Designing a minibinder against a bacterial archease domain-containing protein

The binder covers a patch of this archease domain-containing protein made up of a helix, a long loop and neighboring strand residues, where hydrophobic and charged side chains lie close together. It is an 83-residue minibinder that meets the patch with its first two helices.

Target sequence: MRTLLPARHTFFDHTGDFGVDIRGDDLDEAVAEVPRAFLDLLTGDADCVAEREERALEVEGVDLLDALVALGNELLFWFEVEGFLVARFEPDEVEPGWIAGQAFGEPFDPERHPIARPLKAVTHHAAACEQDSEGVSVRLIFDL

Starting binder: MSEAEKFVRKFFKRQFQIFVALNKGEGYSAEDLYAYGAQFLPYAKERLQEHFPEASALSDEEIERFVRSVFEEYFEEFLRENQ

Co-folded model of the target and the binder:
Amino acid sequence: MRTLLPARHTFFDHTGDFGVDIRGDDLDEAVAEVPRAFLDLLTGDADCVAEREERALEVEGVDLLDALVALGNELLFWFEVEGFLVARFEPDEVEPGWIAGQAFGEPFDPERHPIARPLKAVTHHAAACEQDSEGVSVRLIFDL
Amino acid sequence: MSEAEKFVRKFFKRQFQIFVALNKGEGYSAEDLYAYGAQFLPYAKERLQEHFPEASALSDEEIERFVRSVFEEYFEEFLRENQ
């Protein structure tokens, strides 16, 4: 039966970079946790960003794992270039090679949003996505 | 200023903002800021290649020189404005 527990993430040290392990009841919940993990890593406080604006977000990959890496890198690109931080992502479609949904957040404000660490990329090295009868596990590696 | 140049300047502006935030209360030298920003030169190139189809007309070396040139110019501007 489906559990009511929300998705969660934990960080671990990976050869001087940071890894994140995400666990959710299904793919949608695990995918929705990626932006929270990203924000927590970047700012040290996943709750520091208000949901003031909504933007469509979609990414492609050659498979599901590649699409998850692309999701992380799109969040990074939005921050780096557009100055936008995503507080919450609602998946509409999660398929092999395709993730789409609605992102909720606000423009980055250096006076309100702390920065805990630099981020250069989300990489494929040691990244993984596994599904079993109890849920979904995602591992992403952040190059700092 | 071209769109590609505007992009690269925004990219480094963000990286310098991050560096300043990471070093608040401790201070930093101009050399520290330069070294930090230079780490992102390969990533600026990758972002440009991924998001600007026009970049496909340039060799890797041409893009690297372009990105470095914009980085160097912006670094000097940043120092003048944020003494």

The structures here are computed, not measured, so every effect on binding is a prediction. Each trial makes swaps in the binder and is compared with the reference, the best design so far. Swaps carry forward only when their design becomes the reference.

1. What happens with F40Y and Y43E, both in helix 2? Predicted affinity falls sharply, and the variant cannot be placed reliably on the target. In the reference, both rings rest against target K120, while Y43 also touches target A121 and hydrogen-bonds to D143. Glutamate removes a ring and would bring negative charge near that aspartate, making Y43E the likelier cause.

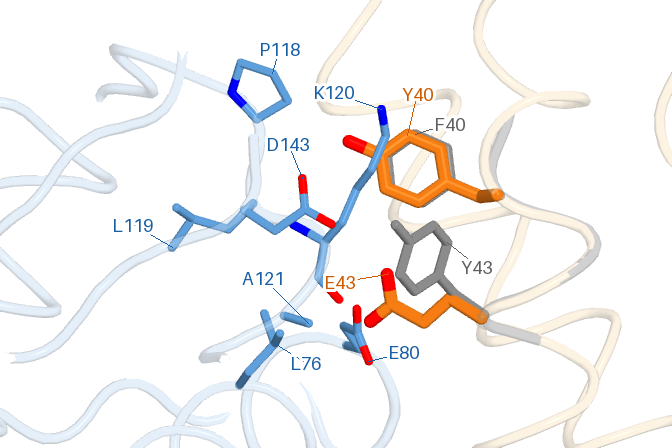
Y43E and F40Y are laid onto the earlier pose near target K120, A121 and D143, with old side chains gray, new ones orange and target residues blue. In every panel, a dashed line is a polar contact in that particular model; only those that persist from model to model count as bonds in the text.

2. How does the binder fare with R14M in helix 1 and H51R in helix 2? The modelled interaction gets stronger. M14 gives up arginine's hydrogen bond to the target F79 backbone but still lies against F79, E80 and F108, a largely aromatic setting that plausibly suits an uncharged chain. R51 keeps histidine's contact with target F77 and adds a salt bridge to E74. Both swaps enter the reference.

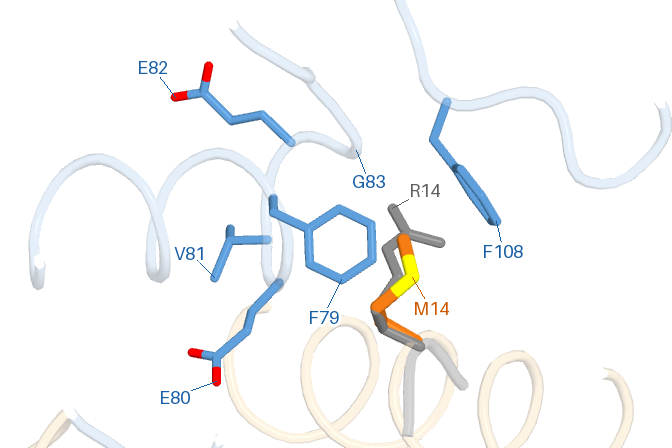
R14M is shown beside target F79, E80 and F108.

3. What follows from F11L, L22K, R47Q and R51K? Together they are predicted to diminish binding greatly, and no dependable pose emerges. In the reference, F11 contacts target E80, L22 contacts I115, and R47 and R51 form salt bridges with E80 and E74. Glutamine cannot form a salt bridge, and K22 would put charge by a hydrophobic residue, but the blame cannot be divided.

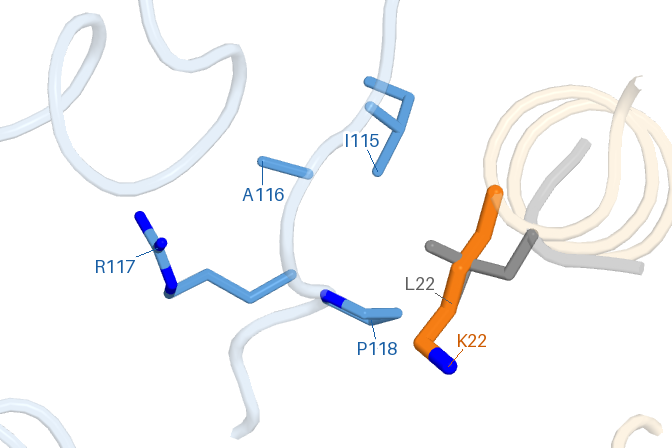
L22K is shown with target I115, A116, R117 and P118.

4. What about F11L with M14F, a turn apart in helix 1? The pair is expected to hurt badly, again leaving the binder's position uncertain. Leucine removes the ring that meets target E80, and a rigid phenylalanine may not fit where methionine bends among target F79, E80 and F108. F11L is shared with trial 3, which makes it a suspect without isolating it.

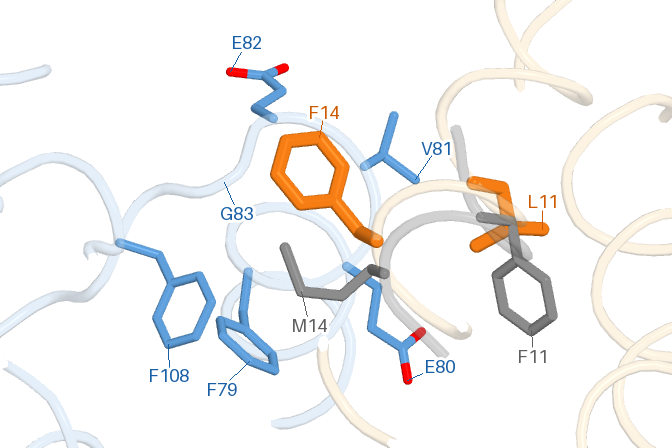
M14F and F11L appear near target F79, E80 and F108.

5. Where do K10P and L22Y, both in helix 1, take the design? The modelled interaction gets much weaker. P10 loses lysine's contact with target V81, and proline tends to disrupt helices. Y22 extends beyond target I115 to F79, R117 and P118 and hydrogen-bonds to E80, yet binder I18 leaves P118. The new contacts may reflect a displaced binder more than a better fit.

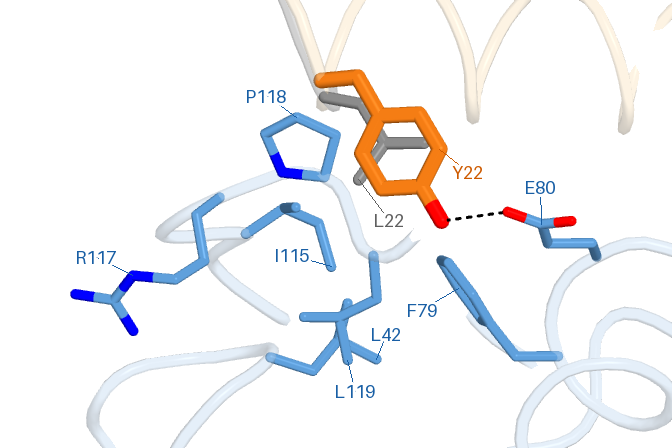
L22Y is shown near target F79, E80, I115 and P118, with the old binder laid onto the new pose.

6. What do Q39I, Y43K, R47A and R51K do in helix 2? Predicted affinity drops steeply. I39 touches target K120 without glutamine's hydrogen bond. K43 abandons tyrosine's contacts with target A121 and D143 and takes over R47's bonds to E80 and the K120 backbone, while A47 meets V81. K51 has no lasting contact. Binder F7, M14 and I18 also lose contacts, suggesting that the whole interface shifts.

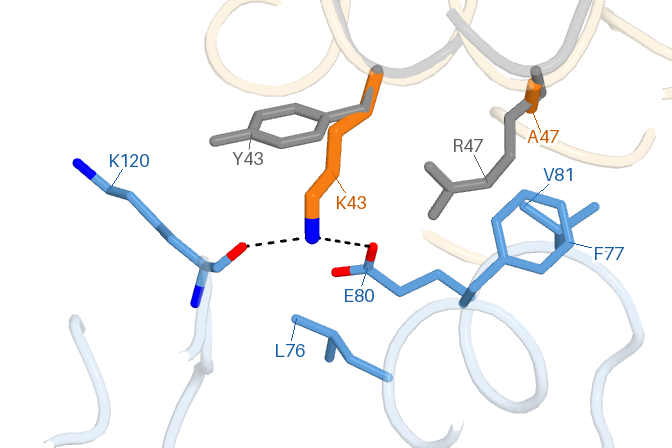
Y43K and R47A are shown near target E80, V81 and K120, with the old binder laid onto the new pose.

7. How does F7Y in helix 1 combine with Y36V in helix 2? They are predicted to diminish binding markedly. Y7 meets target F77 and V81 just as phenylalanine does. V36, however, loses tyrosine's contact with target P118, and binder Q39 no longer hydrogen-bonds to K120. Aromatic rings stack well on proline, so the short valine is the more plausible cause.

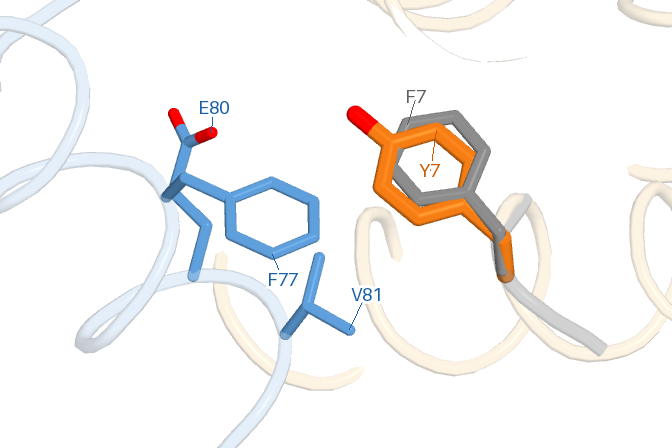
F7Y is shown beside target F77, E80 and V81.

8. What comes of F11W, L22F, F40K and R51K? The set is expected to hurt considerably. W11 moves from target E80 to V81, and F22 adds A116 and P118 to its I115 contact. K40 leaves target K120, perhaps repelled by its like charge, and only grazes L119. K51 holds neither E74 nor F77. Binder K24 gains a salt bridge to target E111, but binder F7, M14 and Y43 each lose a contact.

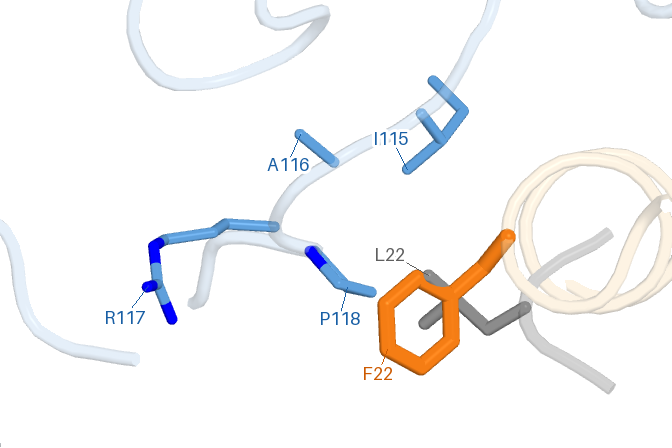
L22F appears with target I115, A116, R117 and P118.

9. What is the effect of F11Y and A21L in helix 1? Predicted affinity rises. Y11 keeps a ring against target E80. A21 has no steady partner in the reference, whereas L21 reaches F108 and P110 in the target loop, probably covering hydrophobic surface that alanine leaves open. Binder Y43 also settles against target D143. Both swaps carry forward.

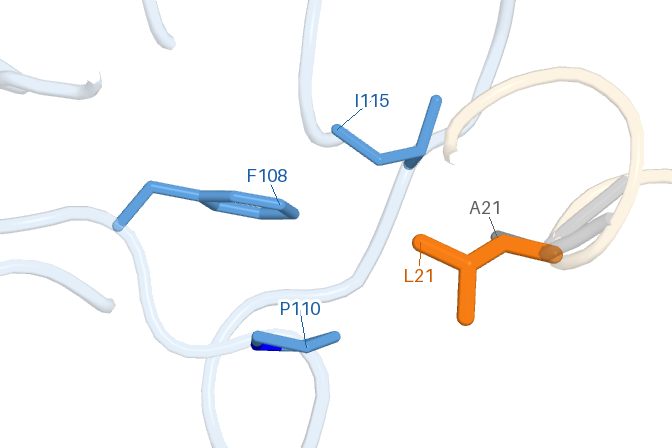
A21L is shown with target F108, P110 and I115.

10. How do F7M and I18V in helix 1 work with Y36F and Q39D in helix 2? They are predicted to boost binding. M7 retains target F77 and V81, V18 retains F79 and P118, and F36 stays on P118. D39 loses glutamine's hydrogen bond and only brushes target K120, though their charges are complementary. Binder Y11, L21 and L22 gain target V81, I115 and A116 respectively, hinting that helix 1 sits more snugly. All four swaps join the reference.

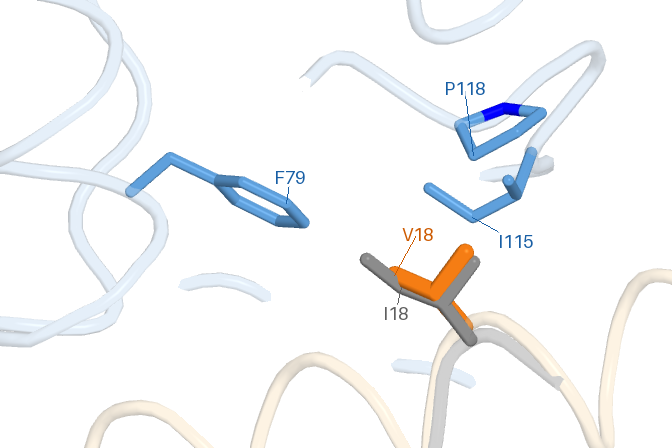
I18V is shown beside target F79, I115 and P118.

11. What happens with Q17I in helix 1 and R51P in helix 2? The modelled interaction gets weaker. Q17 rests on target P110, but I17 only skims P110 and F108. P51 keeps target F77 while losing the E74 salt bridge, and may distort its helix. Binder R47 and L48 gain contacts with target L76 and F77 respectively, while M7 loses F77.

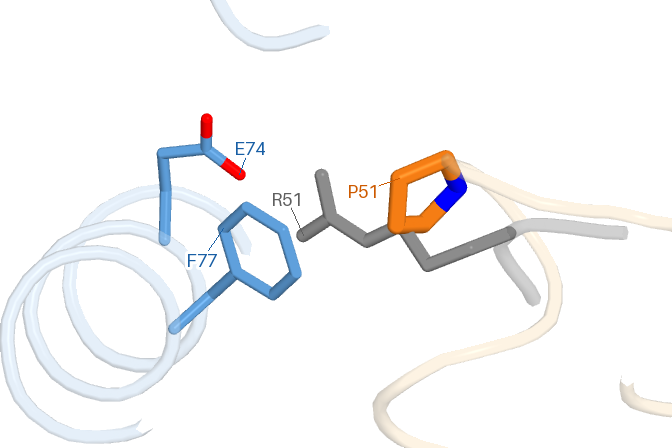
R51P appears near target E74 and F77.

12. What results from M7L, K10E, V18A and L22G, all in helix 1? Predicted affinity falls. L7 and E10 preserve their predecessors' contacts on the target helix. A18 keeps target P118 but loses F79, and G22 scarcely meets I115 and A116, where leucine spans I115 through P118. Lost hydrophobic packing probably outweighs a new salt bridge from binder D39 to target K120.

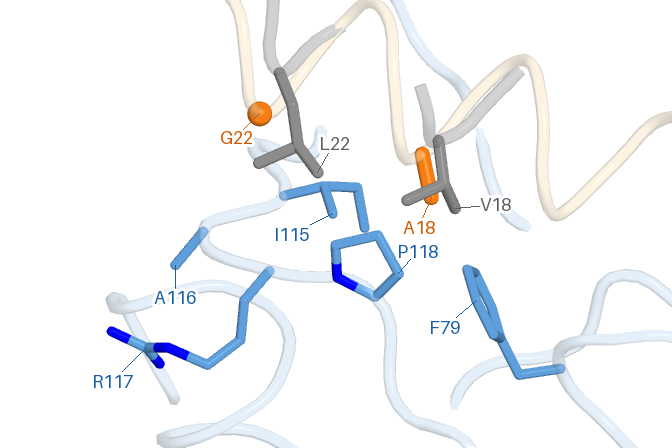
L22G and V18A are shown with target F79, I115, A116 and P118.

13. How do Q15N in helix 1 and F40Y, R47S and R51H in helix 2 fare? They are expected to hurt. N15 still hydrogen-bonds to target E80, and Y40 keeps K120 while adding a bond to the L119 backbone. S47 loses arginine's bonds to target E80 and the K120 backbone, and H51 stays on F77 but offers E74 only a hydrogen bond. The two missing salt bridges are the likely cost.

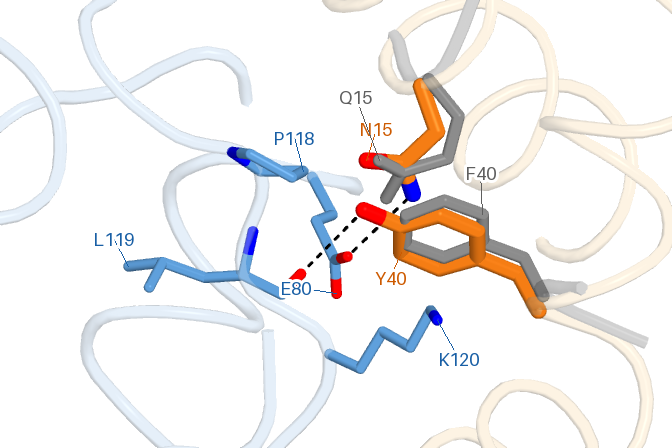
F40Y and Q15N appear near target E80, L119 and K120.

14. What do M7R and K10F do in helix 1? The pair is predicted to diminish binding. R7 loses methionine's contacts with target F77 and V81, hydrophobic partners poorly suited to a charge. F10 spreads from target V81 to E80, E82 and G83, and binder V18 gains I115. However, binder Y11, L21 and R47 lose target V81, F108 and F77 respectively.

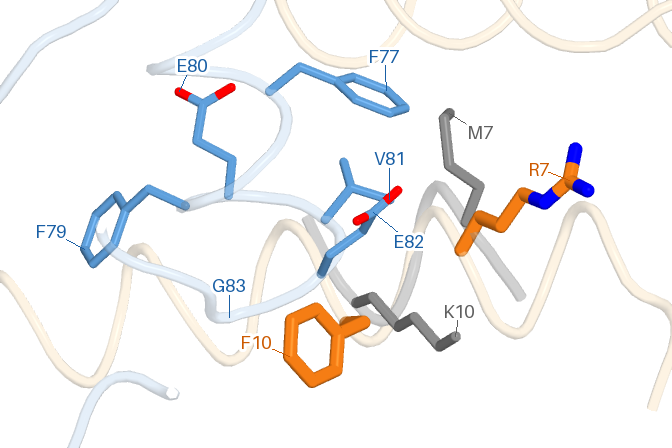
K10F and M7R are shown with target F77, E80, V81, E82 and G83.

15. What follows from K10V and Y11H in helix 1 with F36W and Y43F in helix 2? The modelled interaction gets far weaker. V10 keeps target V81, while H11 keeps E80 but loses V81. W36 comes off target P118, perhaps because of its bulk. F43 lacks the hydroxyl that bonds to target D143, and moves from K120 and A121 to E80. Binder V18 and F40 also lose P118 and K120 respectively.

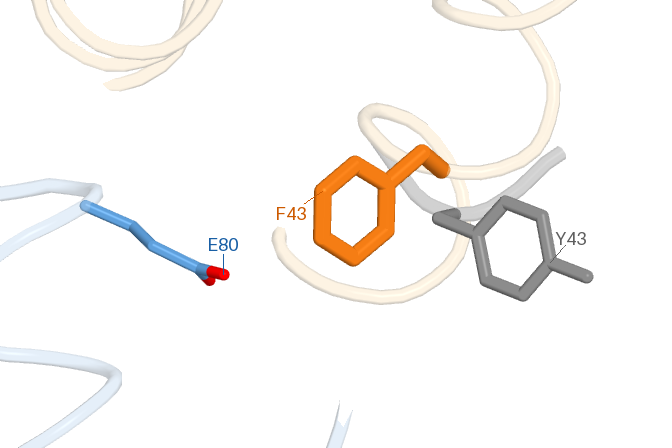
Y43F is shown beside target E80, with the old binder laid onto the new pose.

16. What about Y11M, Q17N and V18I in helix 1 with R51F in helix 2? Predicted affinity falls a long way. M11 loses target V81, N17 loses P110, I18 loses P118, and F51 keeps F77 without the E74 salt bridge. Binder Q15 and Y43 form new hydrogen bonds, but M7 and L21 shed hydrophobic contacts. Since isoleucine reaches P118 in earlier references, that loss probably depends on the accompanying swaps.

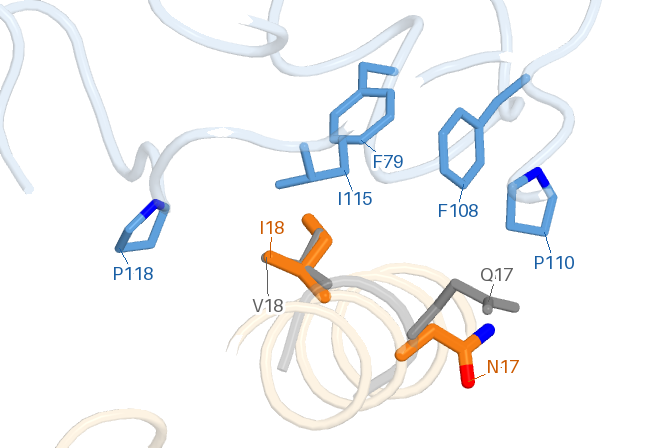
V18I and Q17N appear near target F79, P110 and P118.

The best design is the one from trial 10, carrying F7M, F11Y, R14M, I18V, A21L, Y36F, Q39D and H51R. Its interface is modelled with confidence, and its predicted binding is far stronger than the starting binder's.

Final binder: MSEAEKMVRKYFKMQFQVFVLLNKGEGYSAEDLYAFGADFLPYAKERLQERFPEASALSDEEIERFVRSVFEEYFEEFLRENQ

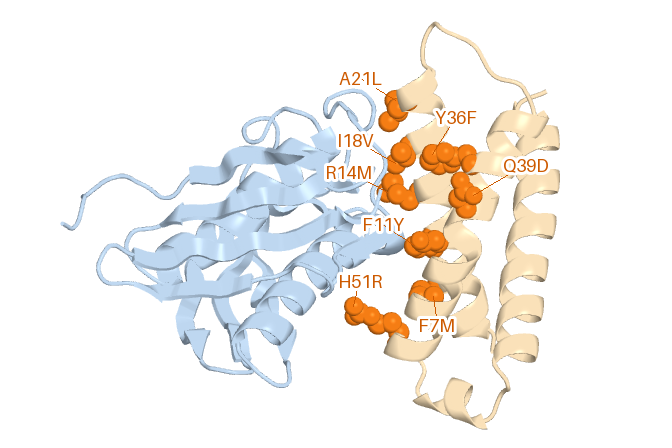
The whole final complex shows the target in pale blue and the binder in pale orange, with side chains that differ from the start as orange spheres.

What does this target want from a binder? No swap is tested alone, so each preference is an inference. On helix 1, the predictions favor a hydrophobic face: methionine at 7 for target F77 and V81, methionine at 14 and valine at 18 around F79, and leucines at 21 and 22 along the loop from F108 to P118. Binder Y11 and Q15 supply a ring and a hydrogen bond for target E80.

On helix 2, they favor phenylalanines at 36 and 40 against target P118 and K120, tyrosine at 43 to bond with D143, and arginines at 47 and 51 to pair with E80 and E74. They disfavor prolines in these helices, charge at 7, 22, 40 or 43, and replacing either arginine, the ring at 11 or the leucine at 22. Extra contacts at one position are not expected to help when the rest of the interface loosens.